The only tryptophan in Rpo4, an RNA polymerase subunit from a Thermoproteota archaeon, sits on one of the helices that form this binding site. Around it lie hydrophobic helix faces, scattered charges and an extended N-terminal loop. The binder is a 93-residue minibinder with four strands between two helices. All structures and binding outcomes here come from computation, not measurement.

Target: MEEVKGSRRPISLPEAKEILDRVWSTREEEDLEITQRSIRDYVRRFSKINADKARKLVKFLVEEVGISEKHAIQLVNIVPLTRDEIRVFLFKDYPLLTGEKYDEILRALKAAIEAS

Starting binder: SSEEELEREALLFMEELEKRGFRVTAERERDPDMSFFIINVYDDDGELIGRFFFILLRVDGEEYYVPFFIAKSKEVMELGNEIMDLVDEELAQ

Co-folded model of the target and the binder:
Amino acid sequence: MEEVKGSRRPISLPEAKEILDRVWSTREEEDLEITQRSIRDYVRRFSKINADKARKLVKFLVEEVGISEKHAIQLVNIVPLTRDEIRVFLFKDYPLLTGEKYDEILRALKAAIEAS
Amino acid sequence: SSEEELEREALLFMEELEKRGFRVTAERERDPDMSFFIINVYDDDGELIGRFFFILLRVDGEEYYVPFFIAKSKEVMELGNEIMDLVDEELAQ
């Protein structure tokens, strides 16, 4: 019964996994449509860190590193583990990010995946 | 509405891929818990090289947007991200 005016909330893939696991936990496999099953399976397969770590990592990236929520979510979904891979997502919009910031991002991504 | 935004976003994404010469197909379904578009991208040999999911989850009176890409290669992932930036810029005006 809540109405969200004018926008939808973006979330990461691990958060989507948490929601789908909860909402569909009482359904039998046969009760899901083929496409629903496919999406659930993809979300489970490609979610690389747990939802709690994903939420904290997005917050860290936005608040401490200073990148947009969109880019933070991309990083959390993909979990790139090298500077070059991280640059793919950030270089165009953040050309002045320092090597120290890239190292900080890389350490956070590695810690999140290892703790999962 | 959030569903109309999702549809517009997905269609612009598909249009840009077609403009760049990619063969694409689209899937669209609606369920009480979720609405989604899936854009499938193929190479010249007809092989699937990427699937781009535009998902709106409806849970407990909240709506959540979940952009999710599956790419066969780093280059296809970069393509998807580039196109999303263009689509987001177009929708933000």

Each step makes three mutations in the working design, the best binder so far, and is compared with it.

## Step 1: V59A, E63D, Y64I

Binder Val59, on strand 3, packs against target Ile19 and Val23. On strand 4, Glu63 pairs its backbone with target Arg9, while Tyr64 covers Arg9, Ile11 and Ile19.

The mutations are predicted to destabilize the complex strongly and are dropped. Asp63 keeps the backbone pairing, but Ala59 only grazes Ile19 and Ile64 packs on Ile11 alone. The smaller side chains probably leave this hydrophobic patch underfilled.

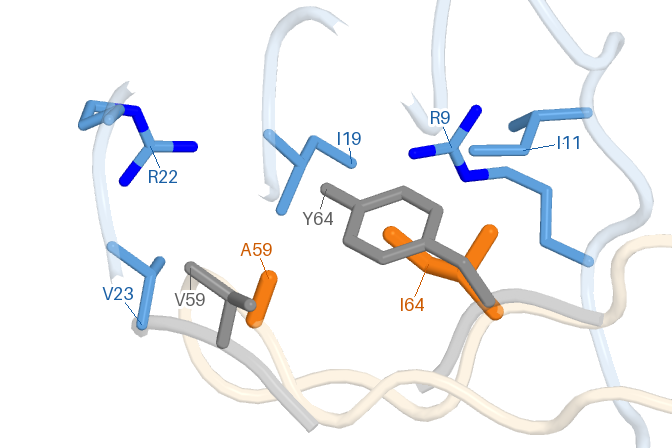
Y64I and V59A near target Ile11, Ile19 and Val23, with old side chains gray, new ones orange and target residues blue. Dashes in these pictures mark polar contacts in a single prediction; the text follows the consensus of the predictions, so the two can differ.

## Step 2: I55R, M77A, D85E

Binder Ile55, on strand 3, brushes target Ile39. On helix 2, Met77 rests on target Phe89, and Asp85 forms a salt bridge with Lys70 while lying near the like-charged Asp93.

Strong destabilization is predicted, and the starting design stays. The model cannot place this variant reliably, so its contacts are unknown. A charge near Ile39 or lost packing on Phe89 could be responsible.

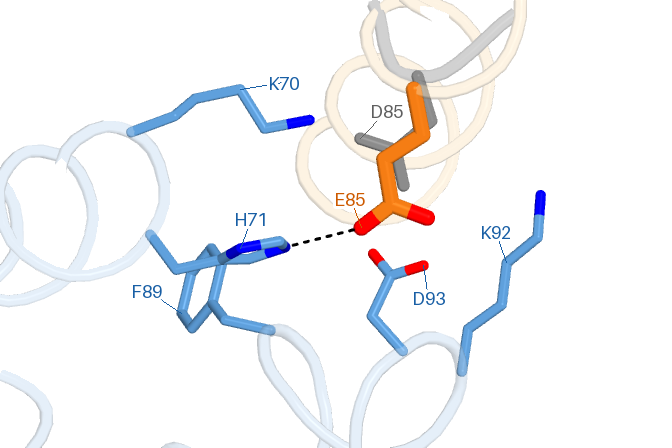
D85E with target Lys70, Lys92 and Asp93.

## Step 3: D33A, F36L, E78Y

Binder Asp33, in a loop, pairs with target Arg27. Phe36 on strand 2 packs against target Thr35 and Ile39, and Glu78 on helix 2 against Val88.

Predicted stability is about the same, so nothing is kept. Ala33 loses the salt bridge and Leu36 hardly reaches Thr35, but Tyr78 spans target Val88 and Lys92. Gains and losses may cancel.

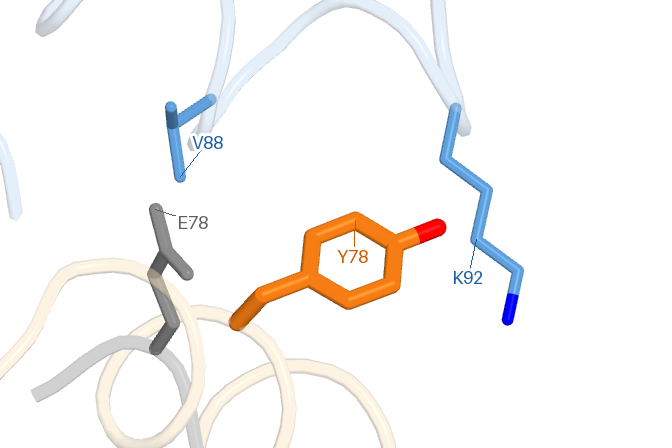
E78Y with target Val88 and Lys92.

## Step 4: E5R, G61I, E62Q

Binder Glu5, on helix 1, forms a salt bridge with target Arg8. Gly61 in a loop and Glu62 on strand 4 make no lasting contact.

The complex is predicted to be about as stable as before, and the working design stands. Arg5 packs against target Arg8 despite their like charges, Ile61 stays clear, and Gln62 skims Ser7 and Arg9. The Glu5 salt bridge appears dispensable.

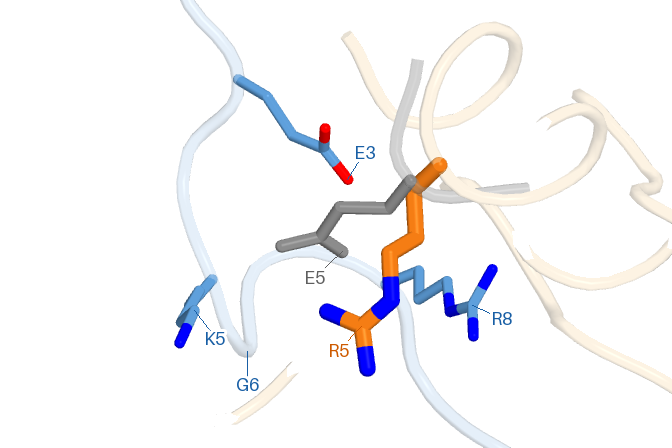
E5R with target Glu3 and Arg8.

## Step 5: D33E, E63V, P67I

Binder Asp33 pairs with target Arg27. On strand 4, Glu63 makes backbone hydrogen bonds with target Arg9, and the backbone of Pro67 bonds to Asn77.

These mutations are predicted to stabilize the complex strongly, and all three enter the working design. Glu33 keeps the salt bridge, and Val63 keeps the pairing while adding packing on target Arg8. Ile67 only brushes Asn77. Binder Ser2 gains hydrogen bonds to target Glu3. Valine and isoleucine both favor strands, so they may firm up the edge that meets the target's loop, though no single mutation can be credited.

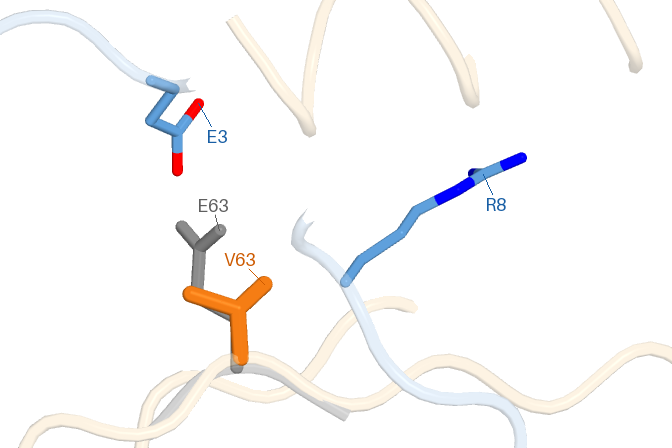
E63V with target Glu3 and Arg8.

## Step 6: Y64F, A71K, N81K

Binder Tyr64 covers target Arg9, Ile11 and Ile19, while Ala71, also on strand 4, has no steady partner. Asn81 on helix 2 hydrogen-bonds to target Gln74 and packs on Phe89.

Little change in stability is predicted, and the set is not adopted. Phe64 keeps the tyrosine's packing, suggesting that the hydroxyl is unnecessary. Lys71 grazes target Ile78, Val79 and Glu85. Lys81 adds packing on Val88, but binder Asp85 loses its salt bridge to target Lys70, a possible offset.

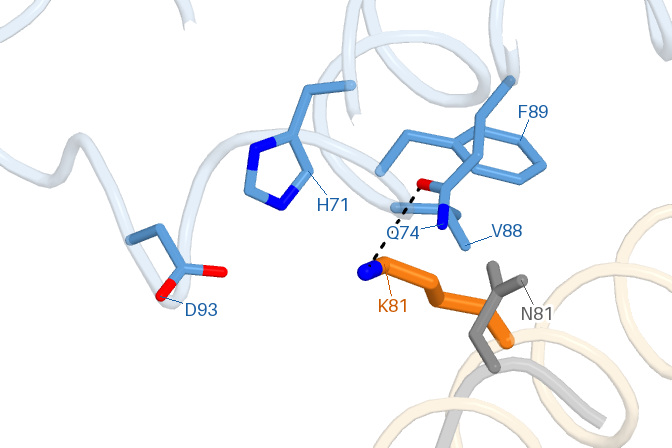
N81K with target Gln74, Val88 and Phe89.

## Step 7: S1K, L6E, F68Y

At the binder's N-terminus, Ser1 lightly touches target Glu3, and Leu6 on helix 1 brushes Arg8. Phe68 on strand 4 packs against target Leu13.

The prediction is a much less stable complex, so the mutations are discarded. Lys1 makes no steady contact, Glu6 still only brushes Arg8, and binder Ser2 loses its hold on target Glu3 and Arg8. Tyr68 reaches target Leu13, Phe46, Asn77 and Ile78, but its hydroxyl may be costly in such mostly nonpolar surroundings.

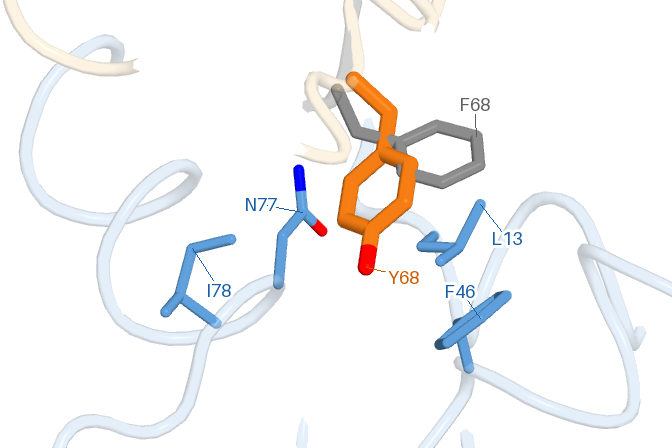
F68Y among target Leu13, Phe46, Asn77 and Ile78.

## Step 8: L6D, F53R, R58F

Binder Leu6 lies at the fringe of target Arg8. On strand 3, Phe53 packs against target Tyr42 and Arg58 pairs with Glu3.

This combination is predicted to destabilize the complex and is set aside. Asp6 remains peripheral, Phe58 finds no partner, and binder Ser2 again lets go. Arg53 still lies against target Tyr42, but a charged chain may replace the aromatic ring poorly.

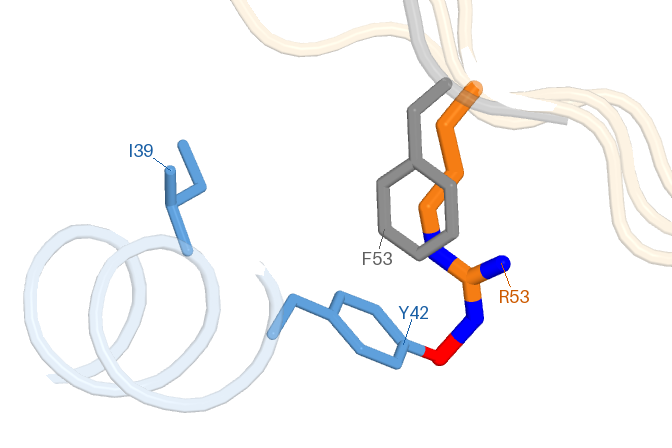
F53R with target Ile39 and Tyr42.

## Step 9: R51Q, L56F, F69W

On strand 3, binder Arg51 both hydrogen-bonds to and packs on target Tyr42, and Leu56 rests on Arg8. Phe69 on strand 4 just reaches target Ile78.

The variant is predicted to destabilize the complex, leaving the working design as it is. Trp69 spreads over target Gln74, Ile78 and Phe89, but Gln51 scarcely meets Tyr42 and Phe56 leaves Arg8. Those losses may outweigh the larger ring's packing.

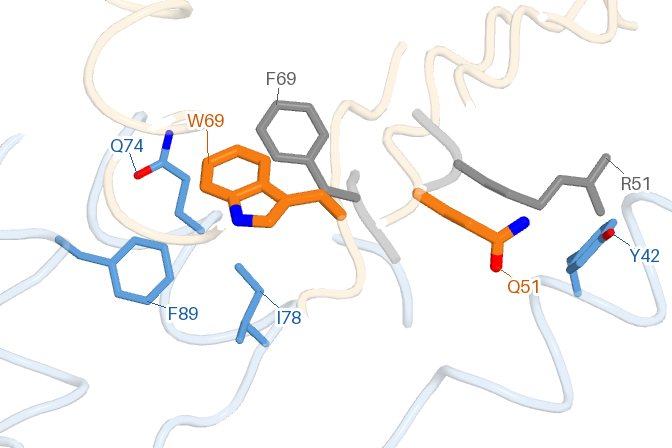
F69W and R51Q with target Tyr42, Gln74, Ile78 and Phe89.

## Step 10: E9V, E33L, Y64Q

Binder Glu9, on helix 1, pairs with target Arg8, and Glu33 with Arg27. Tyr64 lies across target Arg9, Ile11 and Ile19.

Predicted stability falls, and the mutations are dropped. Both salt bridges go, with Leu33 merely skimming target Val23 and Trp24. Gln64 holds Arg9 and Ile11 but misses Ile19, as isoleucine did in step 1. Spanning this patch seems to take a ring.

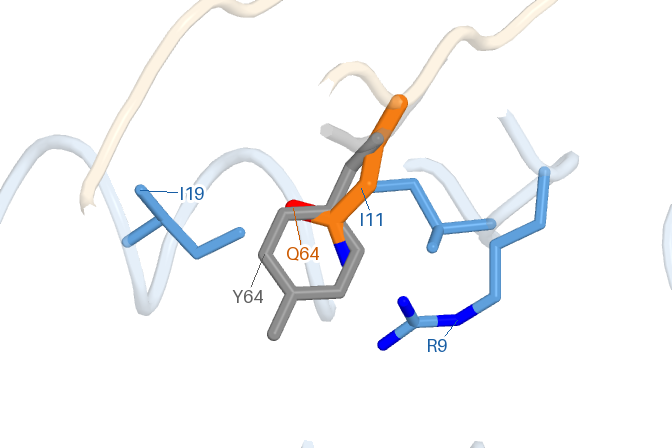
Y64Q with target Arg9, Ile11 and Ile19.

## Step 11: M34E, F53E, I70M

Binder Met34, on strand 2, packs against target Trp24, Gln36 and Ile39. Phe53 rests on target Tyr42, and Ile70 on strand 4 touches Tyr42 and Phe46.

Together these are predicted to destabilize the complex and are not kept. The binder shifts position. Glu34 hydrogen-bonds to target Trp24 and Gln36 and takes over Arg27 from binder Glu33. Glu53 loses contact, while Met70 meets target Leu13, Tyr42 and Val43. The new polar bonds probably fail to repay the lost hydrophobic packing.

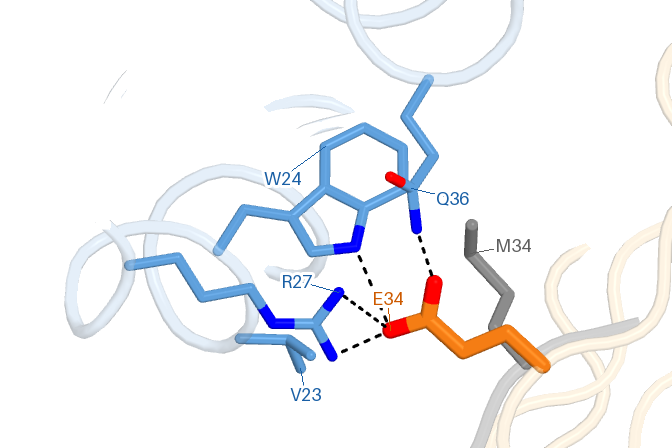
M34E with target Trp24, Arg27 and Gln36, the old binder laid onto the new pose.

## Step 12: L6V, R58K, F68D

Binder Leu6 brushes target Arg8, Arg58 pairs with target Glu3, and Phe68 packs on Leu13.

A large loss of stability is predicted, so the working design stays. Val6 remains marginal and Lys58 drops the salt bridge. Asp68 abandons target Leu13, touches Asn77 and hydrogen-bonds to Tyr42, which loses its contacts with binder Arg51. A carboxylate in this hydrophobic spot is a likely cost.

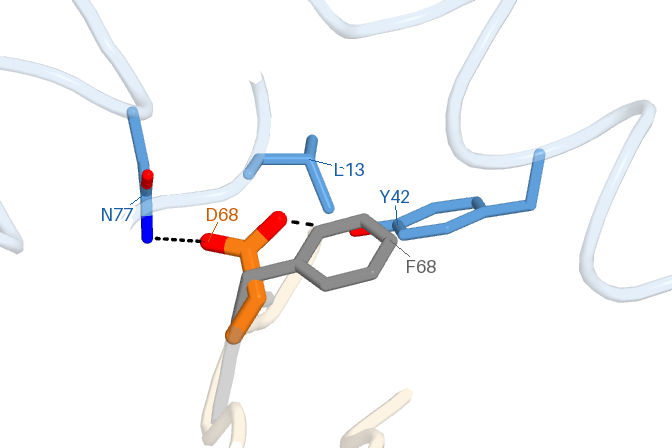
F68D with target Leu13, Tyr42 and Asn77.

## Step 13: Y64F, K74L, N81K

Binder Tyr64 covers target Arg9, Ile11 and Ile19. On helix 2, Lys74 packs on target Val88, and Asn81 contacts Gln74 and Phe89.

The set is predicted to stabilize the complex and joins the working design. Phe64 preserves the packing, Leu74 lies against target Asp84 and Glu85, and Lys81 covers Val88 and Phe89. Binder Met34 and Leu57 gain target Leu20, as they did in step 6. That step differs only in having A71K instead of K74L, so Leu74 may help, perhaps by seating helix 2 better, or Lys71 may have masked a benefit from the shared pair.

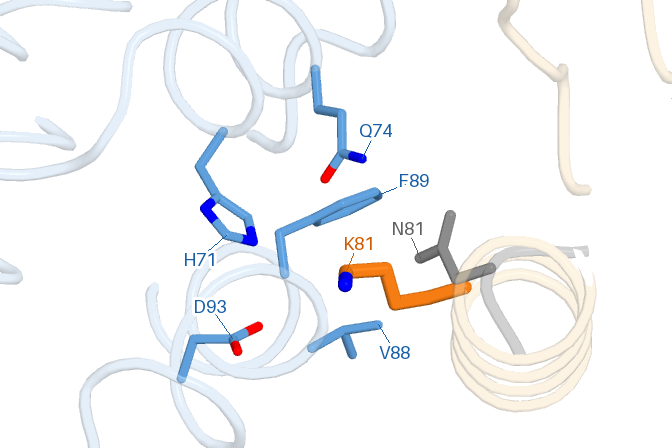
N81K with target Gln74, Val88 and Phe89.

## Step 14: L57Y, F68Y, M77N

Binder Leu57, on strand 3, packs against target Ala16, Ile19 and Leu20. Phe68 now touches target Leu13, Phe46 and Asn77, and Met77 lies on Glu85 and Phe89.

These mutations are predicted to destabilize the complex severely and are discarded. No reliable binding position emerges, so contacts cannot explain the result. Each mutation adds a polar group at a largely hydrophobic contact, which is a plausible cause.

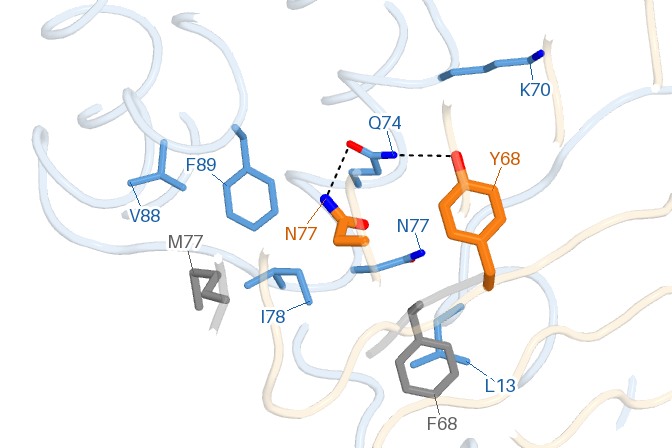
F68Y and M77N with target Leu13, Asn77, Ile78 and Phe89.

## Step 15: L57Y, V66L, M77F

Binder Leu57 sits on target Ala16, Ile19 and Leu20. Val66, on strand 4, packs against target Ile11 and Leu13, and Met77 against Glu85 and Phe89.

Predicted stability drops sharply, and nothing carries forward. Tyr57 gives up target Ala16 and Leu20 for Ile11, Leu66 loses Leu13, and Phe77 trades Phe89 for Ile78. All three side chains are larger, so they probably fit these surfaces less closely.

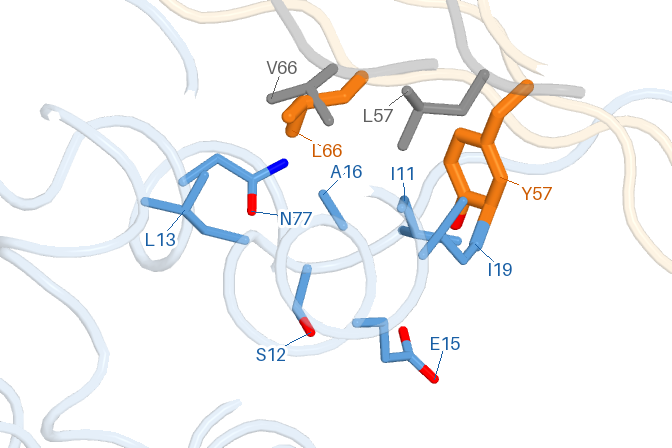
L57Y and V66L with target Ile11, Leu13, Ala16 and Ile19.

## Step 16: E33D, E78R, K81S

Binder Glu33 pairs with target Arg27. Glu78 packs on target Val88, and Lys81 on Val88 and Phe89.

The complex is predicted to be destabilized, and the working design is retained. Arg78 keeps Val88, but Ser81 touches only Phe89. Asp33 loses Arg27 and just brushes Gln36, although aspartate made that salt bridge in the starting design. Shorter reach at 33 and 81 may account for the loss.

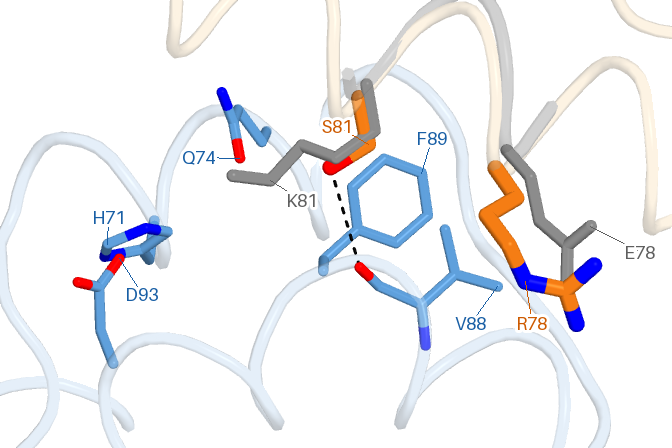
K81S and E78R with target Val88 and Phe89.

## Step 17: F36Y, R58E, Y65E

Binder Phe36 packs on target Thr35 and Ile39, and Arg58 pairs with Glu3. Tyr65, on strand 4, lies along target Arg8, Arg9 and Pro10, with backbone hydrogen bonds to Arg9 and Ile11.

Stability is predicted to be essentially unchanged, and the set is not adopted. Tyr36 adds target Ser38, while Glu58 has no steady partner. Glu65 retains the backbone bonds and gains a salt bridge to Arg8, which may compensate. The Arg58 salt bridge thus seems nonessential.

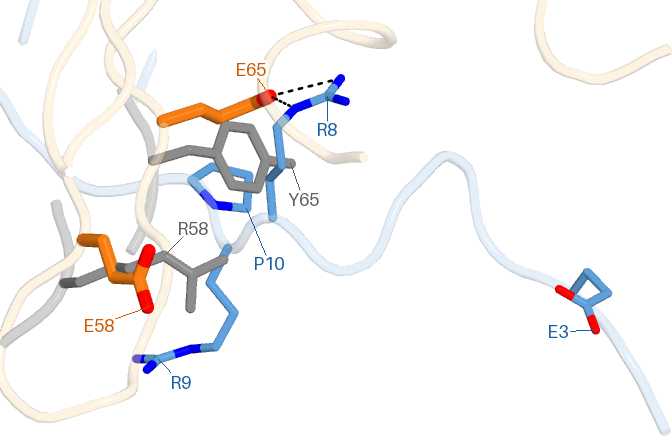
Y65E and R58E with target Glu3, Arg8, Arg9 and Pro10.

## The final design

The best design comes from step 13 and carries D33E, E63V, Y64F, P67I, K74L and N81K. Its complex is predicted to be much more stable than the starting one, with a confidently modelled interface.

Final binder: SSEEELEREALLFMEELEKRGFRVTAERERDPEMSFFIINVYDDDGELIGRFFFILLRVDGEVFYVIFFIAKSLEVMELGKEIMDLVDEELAQ

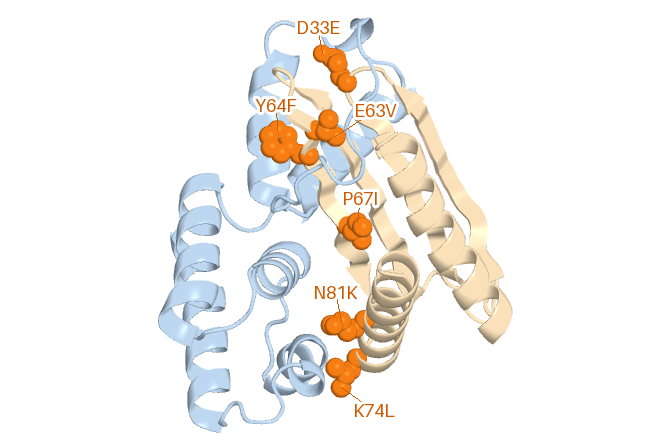
The whole final complex, with the target pale blue, the binder pale orange and side chains that differ from the start as orange spheres.

## What the predictions favor

Because mutations came in threes, these preferences are inferences. The predictions favor an edge strand whose backbone at binder positions 63 and 65 pairs with target Arg9 and Ile11. Strand-forming Val63 and Ile67 suit it, and position 65 tolerates tyrosine or glutamate.

Beside that strand, the target's hydrophobic faces call for closely fitted side chains: an aromatic ring at binder 64 across Ile11 and Ile19, and aliphatic Leu57, Val59 and Val66 over the patch formed by target Ile11, Leu13, Ala16, Ile19, Leu20 and Val23. Binder Phe68 suits target Leu13 and Phe46, Met34 suits Trp24 and Ile39, and Arg51 and Phe53 suit Tyr42. On helix 2, the favored arrangement is Leu74 with the long, flexible Met77 and Lys81, the latter two packing on target Phe89.

At the rim, binder Glu33 suits target Arg27, while the salt bridges from binder 5 and 58 look negotiable. The predictions disfavor sets that put charges at binder 34, 53 or 68, tyrosine at 57 or 68, or smaller side chains at 59 and 64, and every set that replaces Met77. Extra contacts or polar bonds do not appear to make up for disturbing this hydrophobic fit.